The binder covered a patch of virginiamycin B lyase from Actinomycetes made mostly of loops, where aromatic and aliphatic side chains lay among charged groups. All binding outcomes here were predictions drawn from computed structures of the complex, and nothing was measured.

Target sequence: MNPPRTPPFSPLRPARRAARVLAGLLTLMLTLAGCTGTHRTAVPETSATSATSRPPRTIELPGNSWPRELAMAPDGTLWVVESSIGFLASISPSGRVTQHHLTDALHAPSLDPGYLTIATDGSVWFSCALDIGRITPDGTVRLFHDPPLVYGSPDTITAGSDGSVWYGGTTADGWRLVHITAKLVTSHISVPLHQFGPHITGLAFGPGERLWFTSSPIGNERGEVGYADSHGHTRIWTTDDPFLGPIVPGPDGALWFAERAAIGRITSSGSISYHRAPKMKYTGGLVSGPGNALWFTTSTSLGRITTTGTITLWPIPGARELTDLVYDAHRHGFWVADAEAAVLRWAPLPP

Starting minibinder, 88 residues: MKKKYTDEELKEAVLEVLDEIVEEFDEVEEEGGDLEEFLEEALERLLEEFTKEQLIEFFRRNLGKLEHEQPYDKKVHLAKYFKAMAYR

Here is the predicted structure of the unmutated complex.
């Protein structure tokens, strides 16, 4: 495969590294302090529902909602795309569900939220129709229309560690990786993907400030995994399955990505390995998490893959069709979207 | 031309037209034809059969489920393309 043309851009820092670990440690310290018998009125004396209670086994959503995309904000709020009814919902740490009807706030005729991420400032960024939307922590909602997209909705979106976001989309001049800085300044680069039918299914920062992506192009017998760097250089490799899911950095410095029946691993130099288990069929989510491992879902199970490639599956009781997950470091477990049941399920961290 | 449909009738009707478009897409692709021109003409045909509002409702209700169930299906990928065009 020929390397693509070098795009011009000024990418920023890799997303997410420090914030996840710090939040988990803070929760543990607060818990231990309360358990040791010292008076805890100086730390957040949690409401009885947030600090002293276990997570509920399920959080119910509207019956036809088809929850598909999850993210957790630093304050413990969950955000979910209710893809079949076209809303975003937020769930407070106490389990209170709020349905966000954004069409009025945006003076827009229709929203169709698809993908979402949480930026480091707590803002919720989401794809909708041909635009990117942003909800600030104080509730201000805004759409971003630049660059104008013509042949595709925005693809997946990811947050940078510097408060920025990145997403993919097709413009009149081809497919672009788009960058919106923390100061809301937009720039974009071209990446030499197929002009029609590329679906960027994953986007994540890896080592060296490289923005990695996965693509499932129409009519191609192979998927593509690649990156763009801060100097506009791109590298693209083909995969053994035309379907690719999300991509995330692993604790081992490699990038890990999902396929229909395997979890792939790619090094920064492009060495790819594929890891399978009997009866594994990936359905959603891929997150770095506890145990030096990556976590994902099948239709009815929580999955884990270690950095050595060992896959273990744990059935989730009552699951009907799982579509995504997030790690809750405060409570040591996963929230898992069950799209067919229209609930979020709590899955404690397995032993 | 612009029939009133129940949600399930709309889903079935749109999927039937998309199936036809996929078959024609495969023929154009196999013959080395102009895929961009074909897709623009195919969108015009969708808009002759369905209102913009009907297509948007189909996409909202069904596309996420279809993509989840058939994650690499040409019909689903073409529907994503047409979804973007319908919001224009």
């Amino acid at each position: 495969m020929n390397p693509p043309r070098t795009p011009p851009f000024s990418p920023l820092r890799p997303a997410r590294r420090a914030a996840r670990v710090l939040a988990g440690l803070l929760t543990l310290m607060l818990t231990l302090a309360g358990c040791t018998g010292t008076h805890r009125t100086a730390v957040p004396e949690t409401s009885a529902t947030s600090a002293t209670s276990r997570p509920p086994r399920t959080i119910e959503l509207p019956g036809n909602s088809w929850p598909r995309e999850l993210a957790m904000a630093p304050d413990g709020t969950l955000w979910v795309v209710e893809s079949s009814i076209g809303f975003l919902a937020s769930i407070s740490p106490s389990g209170r569900v709020t349905q966000h009807h954004l069409t009025d706030a945006l003076h827009a005729p229709s929203l169709d939220p698809g993908y979402l991420t949480i930026a480091t400032d707590g803002s919720v960024w989401f794809s909708c129709a041909l635009d990117i939307g942003r909800i600030t922590p104080d509730g201000t909602v805004r759409l971003f229309h630049d660059p104008p997209l013509v042949y595709g909705s925005p693809d997946t979106i990811t947050a940078g560690s510097d408060g920025s976001v990145w997403y993919g989309g097709t413009t009149a001049d081809g497919w672009r990786l788009v960058h919106i800085t923390a100061k809301l300044v937009t720039s974009h680069i071209s990446v030499p993907l197929h002009q029609f039918g590329p679906h960027i299914t994953g986007l994540a920062f890896g080592p060296g400030e490289r923005l990695w992506f996965t693509s499932s192009p129409i009519g191609n017998e192979r998927g593509e995994v690649g990156y763009a760097d801060s100097h506009g250089h791109t590298r693209i490799w083909t995969t053994d399955d035309p379907f690719l899911g999300p991509i995330v950095p692993g604790p081992d410095g490699a990038l890990w990505f999902a396929e229909r029946a395997a979890i792939g691993r790619i090094t920064s130099s492009g060495s790819i390995s594929y890891h399978r288990a009997p009866k594994m069929k990936y359905t959603g989510g891929l997150v770095s998490g506890p145990g030096n491992a990556l976590w994902f879902t099948t239709s009815t199970s929580l999955g884990r893959i270690t950095t050595t490639g060992t896959i273990t599956l744990w059935p989730i009781p009552g699951a009907r069709e799982l579509t995504d997950l997030v790690y809750d470091a405060h409570r040591h477990g996963f929230w898992v979207a069950d799209a067919e049941a229209a609930v979020l399920r709590w899955a404690p961290l397995p032993p | 031309m612009k029939k009133k449909y129940t949600d399930e009738e709309l889903k079935e009707a749109v999927l039937e037209v998309l199936d036809e478009i996929v078959e024609e897409f495969d023929e154009v692709e196999e013959e080395g034809g102009d895929l961009e021109e074909f897709l623009e003409e195919a969108l015009e045909r969708l808009l002759e059969e369905f209102t913009k509002e009907q297509l948007i409702e189909f996409f909202r209700r069904n596309l996420g489920k279809l993509e989840h169930e058939q994650p690499y299906d040409k019909k689903v990928h073409l529907a994503k393309y047409f979804k973007a065009m319908a919001y224009r």

Target residues are identified as such below, and all others belong to the binder. At the start, binder helix 3 lay against target W66, R68 and the S84–G86 stretch. The following loop rested on target F243, and helix 4 ran from target I218 past target Y151 to target A129. Each design was compared with the parent sequence, the best one up to that point.

## Design 1: R61Q/Y87L

R61Q/Y87L ranked lower than the parent sequence. Position 61 lost its backbone hydrogen bond to target S84, and leucine gave up the tyrosine's packing against target A129 and L130. The binder shifted, and K80 lost its hydrogen bond to target H199. Either change could have been responsible.

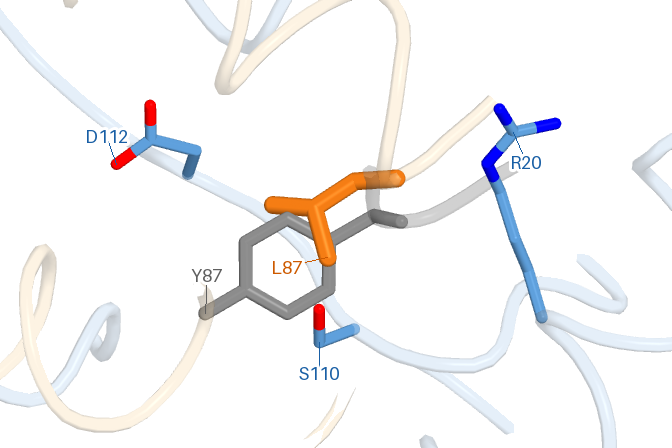
Y87L near target S110 and D112, with the old binder laid onto the new pose, the old side chain gray, the new one orange and target residues blue. These views use one predicted model apiece and draw its polar contacts as dashes; the description keeps to bonds found in a majority of the models.

## Design 2: R61K/H77Y

R61K/H77Y left predicted binding about the same and was not kept. Lysine preserved the backbone hydrogen bond to target S84. In a shifted pose, Y77 stayed on target I218 but traded target H199 for target F196 and G197, hydrogen bonding to the glycine's backbone. Gains and losses may have balanced.

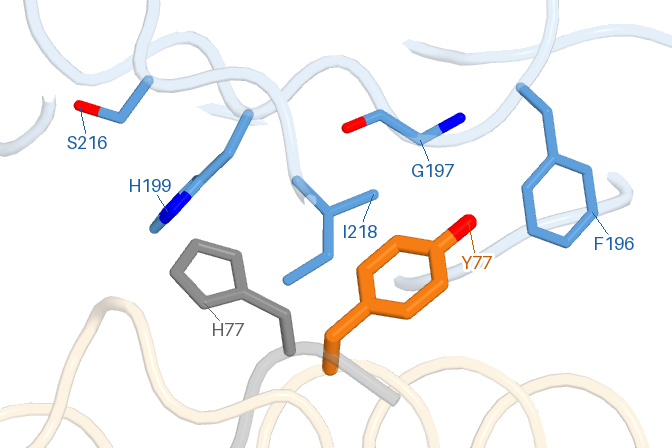
H77Y among target F196, G197, H199 and I218.

## Design 3: R88N

The calculation neither favored nor disfavored R88N, so the parent sequence stood. The terminal arginine had only grazed target L130 and V150, and asparagine still brushed the leucine, suggesting there was little to lose.

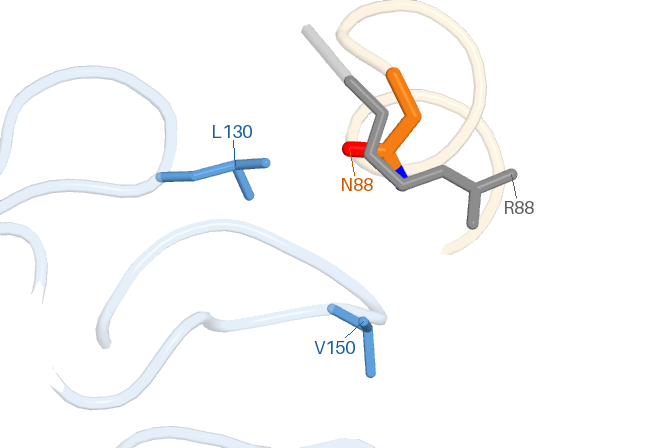
R88N beside target L130 and V150.

## Design 4: G64N/K65Y

G64N/K65Y was predicted to impair binding. Where glycine had made little contact, asparagine hydrogen bonded to target S83 and S84, while Y65 lay against target W66 as lysine had. However, R61 lost its bond to target S84, and E67 its packing against target R68. A larger residue at 64 may have crowded its neighbors, though the two changes were not separated.

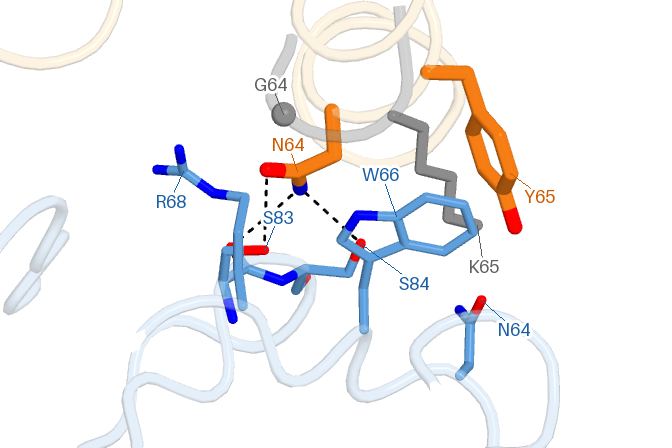
G64N/K65Y with target W66, R68, S83 and S84.

## Design 5: R60L

R60L ranked about level with the parent sequence and was set aside. Arginine had covered target I85 and G86, whereas leucine held only the isoleucine as the binder shifted. Nonpolar contact, which either side chain can supply, was apparently enough here.

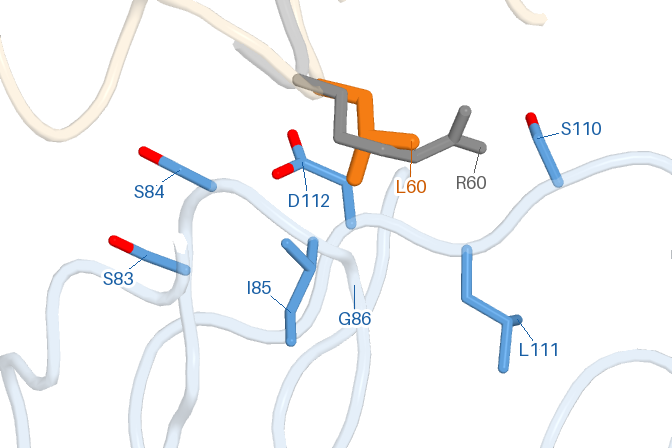
R60L next to target I85 and G86.

## Design 6: Y72R

Y72R was roughly equivalent by the score and was not adopted. Arginine retained the tyrosine's contacts with target P242 and F243 and added hydrogen bonds to the backbone of target P217 and P242. Such bonds replace bonds to water, which may explain the lack of a net gain.

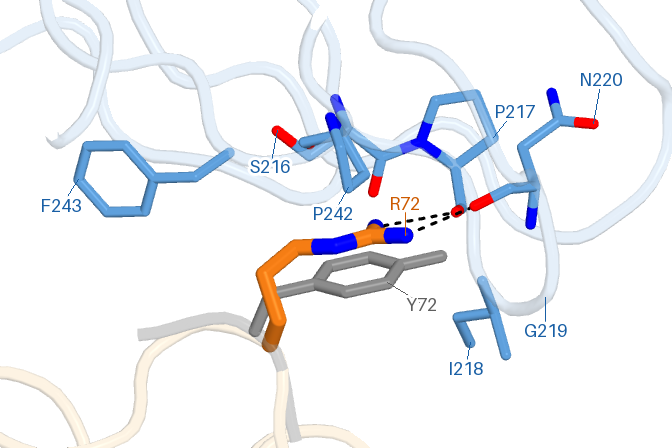
Y72R with target S216, P217, P242 and F243.

## Design 7: L78P

L78P was strongly disfavored by the calculation. Leucine had only lightly touched target I218, yet the variant could not be placed reliably on the target. Proline lacks the amide hydrogen a helix needs, so it probably disrupted helix 4, which carried much of the interface.

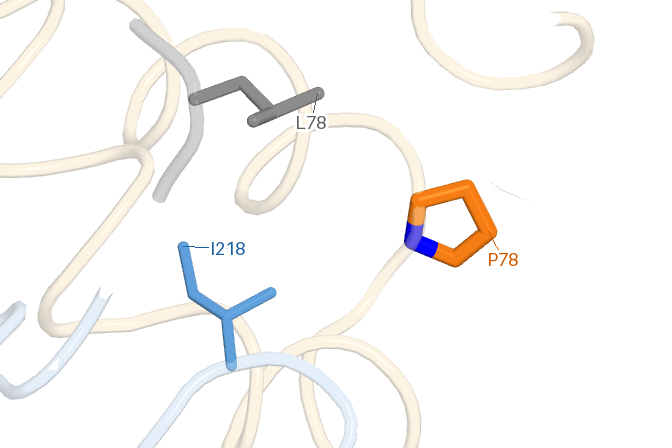
L78P near target I218, with the variant laid onto the earlier design's pose.

## Design 8: K65F/R88M

K65F/R88M was predicted to diminish binding. K65 had rested against target W66, and R88 had skimmed target L130 and V150. The variant's placement was too uncertain for contacts to explain the decline.

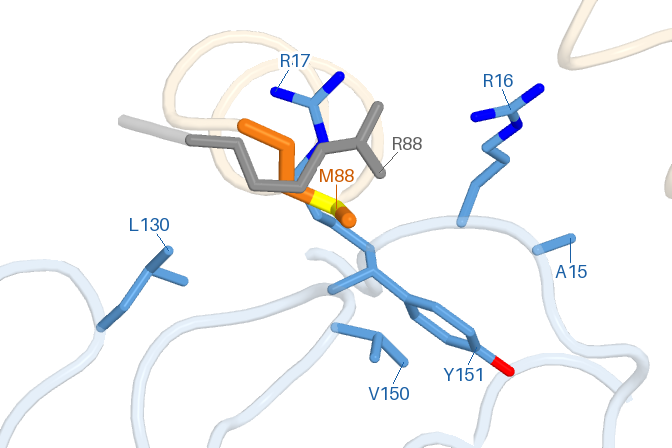
R88M with target L130, V150 and Y151.

## Design 9: E40W/M85W

With E40W/M85W the ranking hardly moved, and the parent sequence remained. E40 had lacked a consistent partner, while M85 had lain against target Y151. In a shifted pose both tryptophans met target P7, in an N-terminal stretch that may be too flexible to provide an anchor.

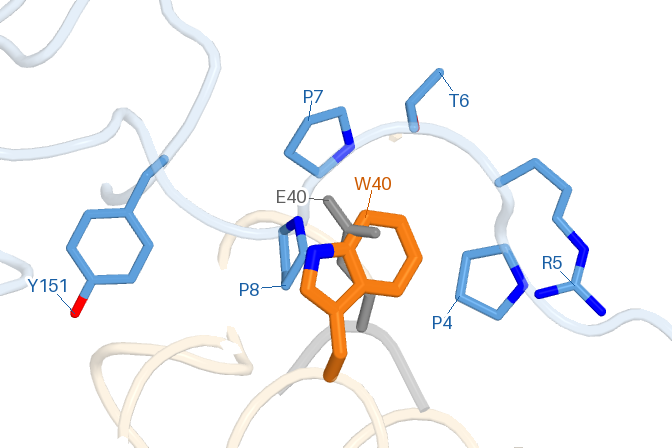
E40W near target T6 and P7.

## Design 10: G64A

G64A was predicted to improve binding and became the parent sequence. Like glycine, alanine only grazed target W66 and R68, and it also brushed target S83. Elsewhere, E36 gained packing against target Y151 and R88 against target L130, while R61 lost its bond to target S84. The local contacts explained little, but alanine favors a helix more than glycine does and may have steadied helix 3 without crowding the site.

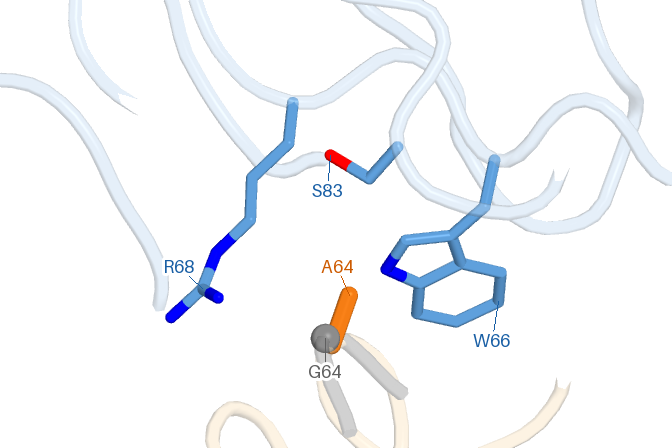
G64A beside target W66, R68 and S83.

## Design 11: E36P/Q70D

E36P/Q70D ranked far lower than the new parent sequence. E36 had packed against and hydrogen bonded to target Y151, whereas Q70 had no regular contact. No dependable binding pose emerged. Proline in helix 2 was the likelier cause, although Q70D could have contributed.

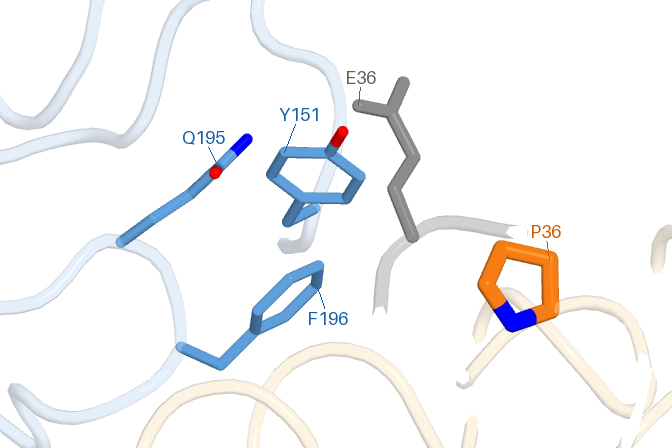
E36P near target Y151, Q195 and F196, with the variant laid onto the earlier design's pose.

## Design 12: A64D/Y87I

A64D/Y87I was inferior by the score. Aspartate formed a salt bridge with target R68 and a hydrogen bond to target S83, but the binder moved and E67 lost its packing against that arginine, as in design 4. Isoleucine kept target A129 while losing the tyrosine's reach to target S110 and D112. Crowding at 64 and reduced coverage at 87 were both plausible causes.

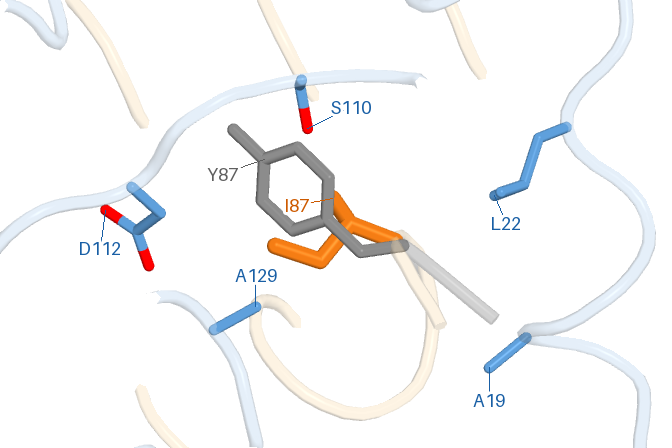
Y87I near target S110, D112 and A129, with the old binder laid onto the new pose.

## Design 13: E36R/R88L

Predicted binding was essentially unchanged by E36R/R88L, which was not carried forward. Although the pose shifted, R36 still lay against target Y151, its hydrogen bond now going to the backbone of target Q195. Leucine replaced arginine against target L130. Neither position seemed to need its original charge.

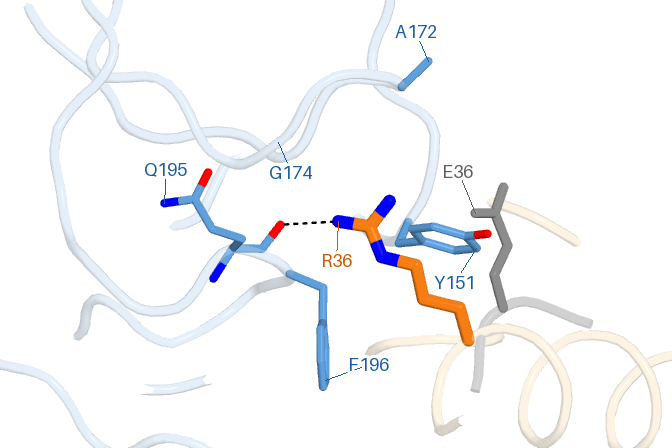
E36R with target Y151, Q195 and F196.

## Design 14: R88N

R88N, now on the G64A background, again ranked about even and was dropped. Position 88 lost its contact with target L130, the binder shifted, and Y87 came off target A129. The terminal contact gained in design 10 therefore appeared dispensable.

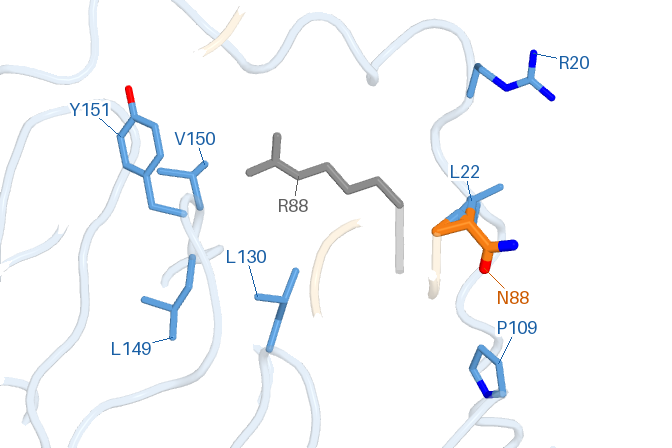
R88N with target L130, V150 and Y151.

## Design 15: A64Q/P71W

The calculation disfavored A64Q/P71W. Glutamine pressed against target R68 and S83, which alanine had only skimmed. Tryptophan kept the proline's partners, target F243 and R260, and spread to others including target E259 and Y282. Meanwhile K83 lost packing against target D112, and A84 against target G152. The added bulk may have levered helix 4 out of position.

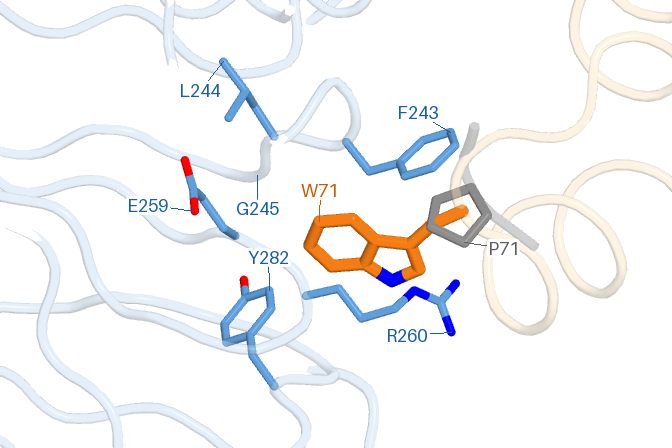
P71W among target F243, E259, R260 and Y282.

## Design 16: E29K/F82L

E29K/F82L was predicted to boost binding greatly and became the parent sequence. E29 had made no lasting contact, but lysine lay against target F196 and formed a salt bridge with target E221, using both its hydrocarbon stem and its charged tip. Position 82 had no stable target contact before or after.

As the binder shifted, F25 met target I218, L35 met target Y151 and E36 met target V150. E36 lost its hydrogen bond to target Y151, and L39 left target F196. E29K offered the more visible explanation, but F82L may have altered how the helices fitted together, and neither was tested alone.

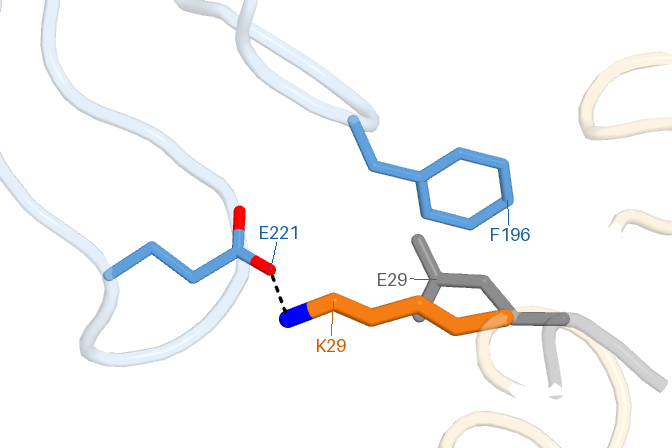
E29K with target F196 and E221.

## The best design

Design 16, carrying E29K/G64A/F82L, was the best overall. It ranked far higher than the start, and its interface was modeled with confidence.

Final sequence: MKKKYTDEELKEAVLEVLDEIVEEFDEVKEEGGDLEEFLEEALERLLEEFTKEQLIEFFRRNLAKLEHEQPYDKKVHLAKYLKAMAYR

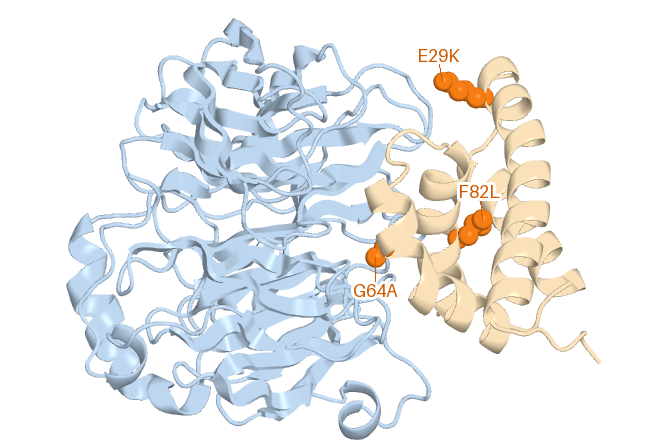
The whole final complex, with the target pale blue, the binder pale orange and side chains that differ from the start as orange spheres.

## What the predictions favored

The favored interface covered target Y151, F196 and I218 with nonpolar and aromatic side chains: F25, L35, L39, L78, Y81 and M85. H68 lay against target W66, and P71 and Y72 against target F243. Salt bridges joined K29 to target E221, R60 to target D112, K65 to target E340, E67 to target R68 and K80 to target D155. Many of these positions were never varied, so their importance rested on modeled contacts alone.

The predictions favored a small, helix-forming alanine at 64, and lysine at 29 together with leucine at 82. They tolerated leucine at 60, arginine at 36 or 72, and asparagine or leucine at 88, though only in earlier parent sequences. They most strongly disfavored designs that put proline into helix 2 or 4. Larger polar residues at 64, aromatics at 65, tryptophan at 71 and aliphatic replacements for Y87 also looked worth avoiding, although each was tried only alongside another change.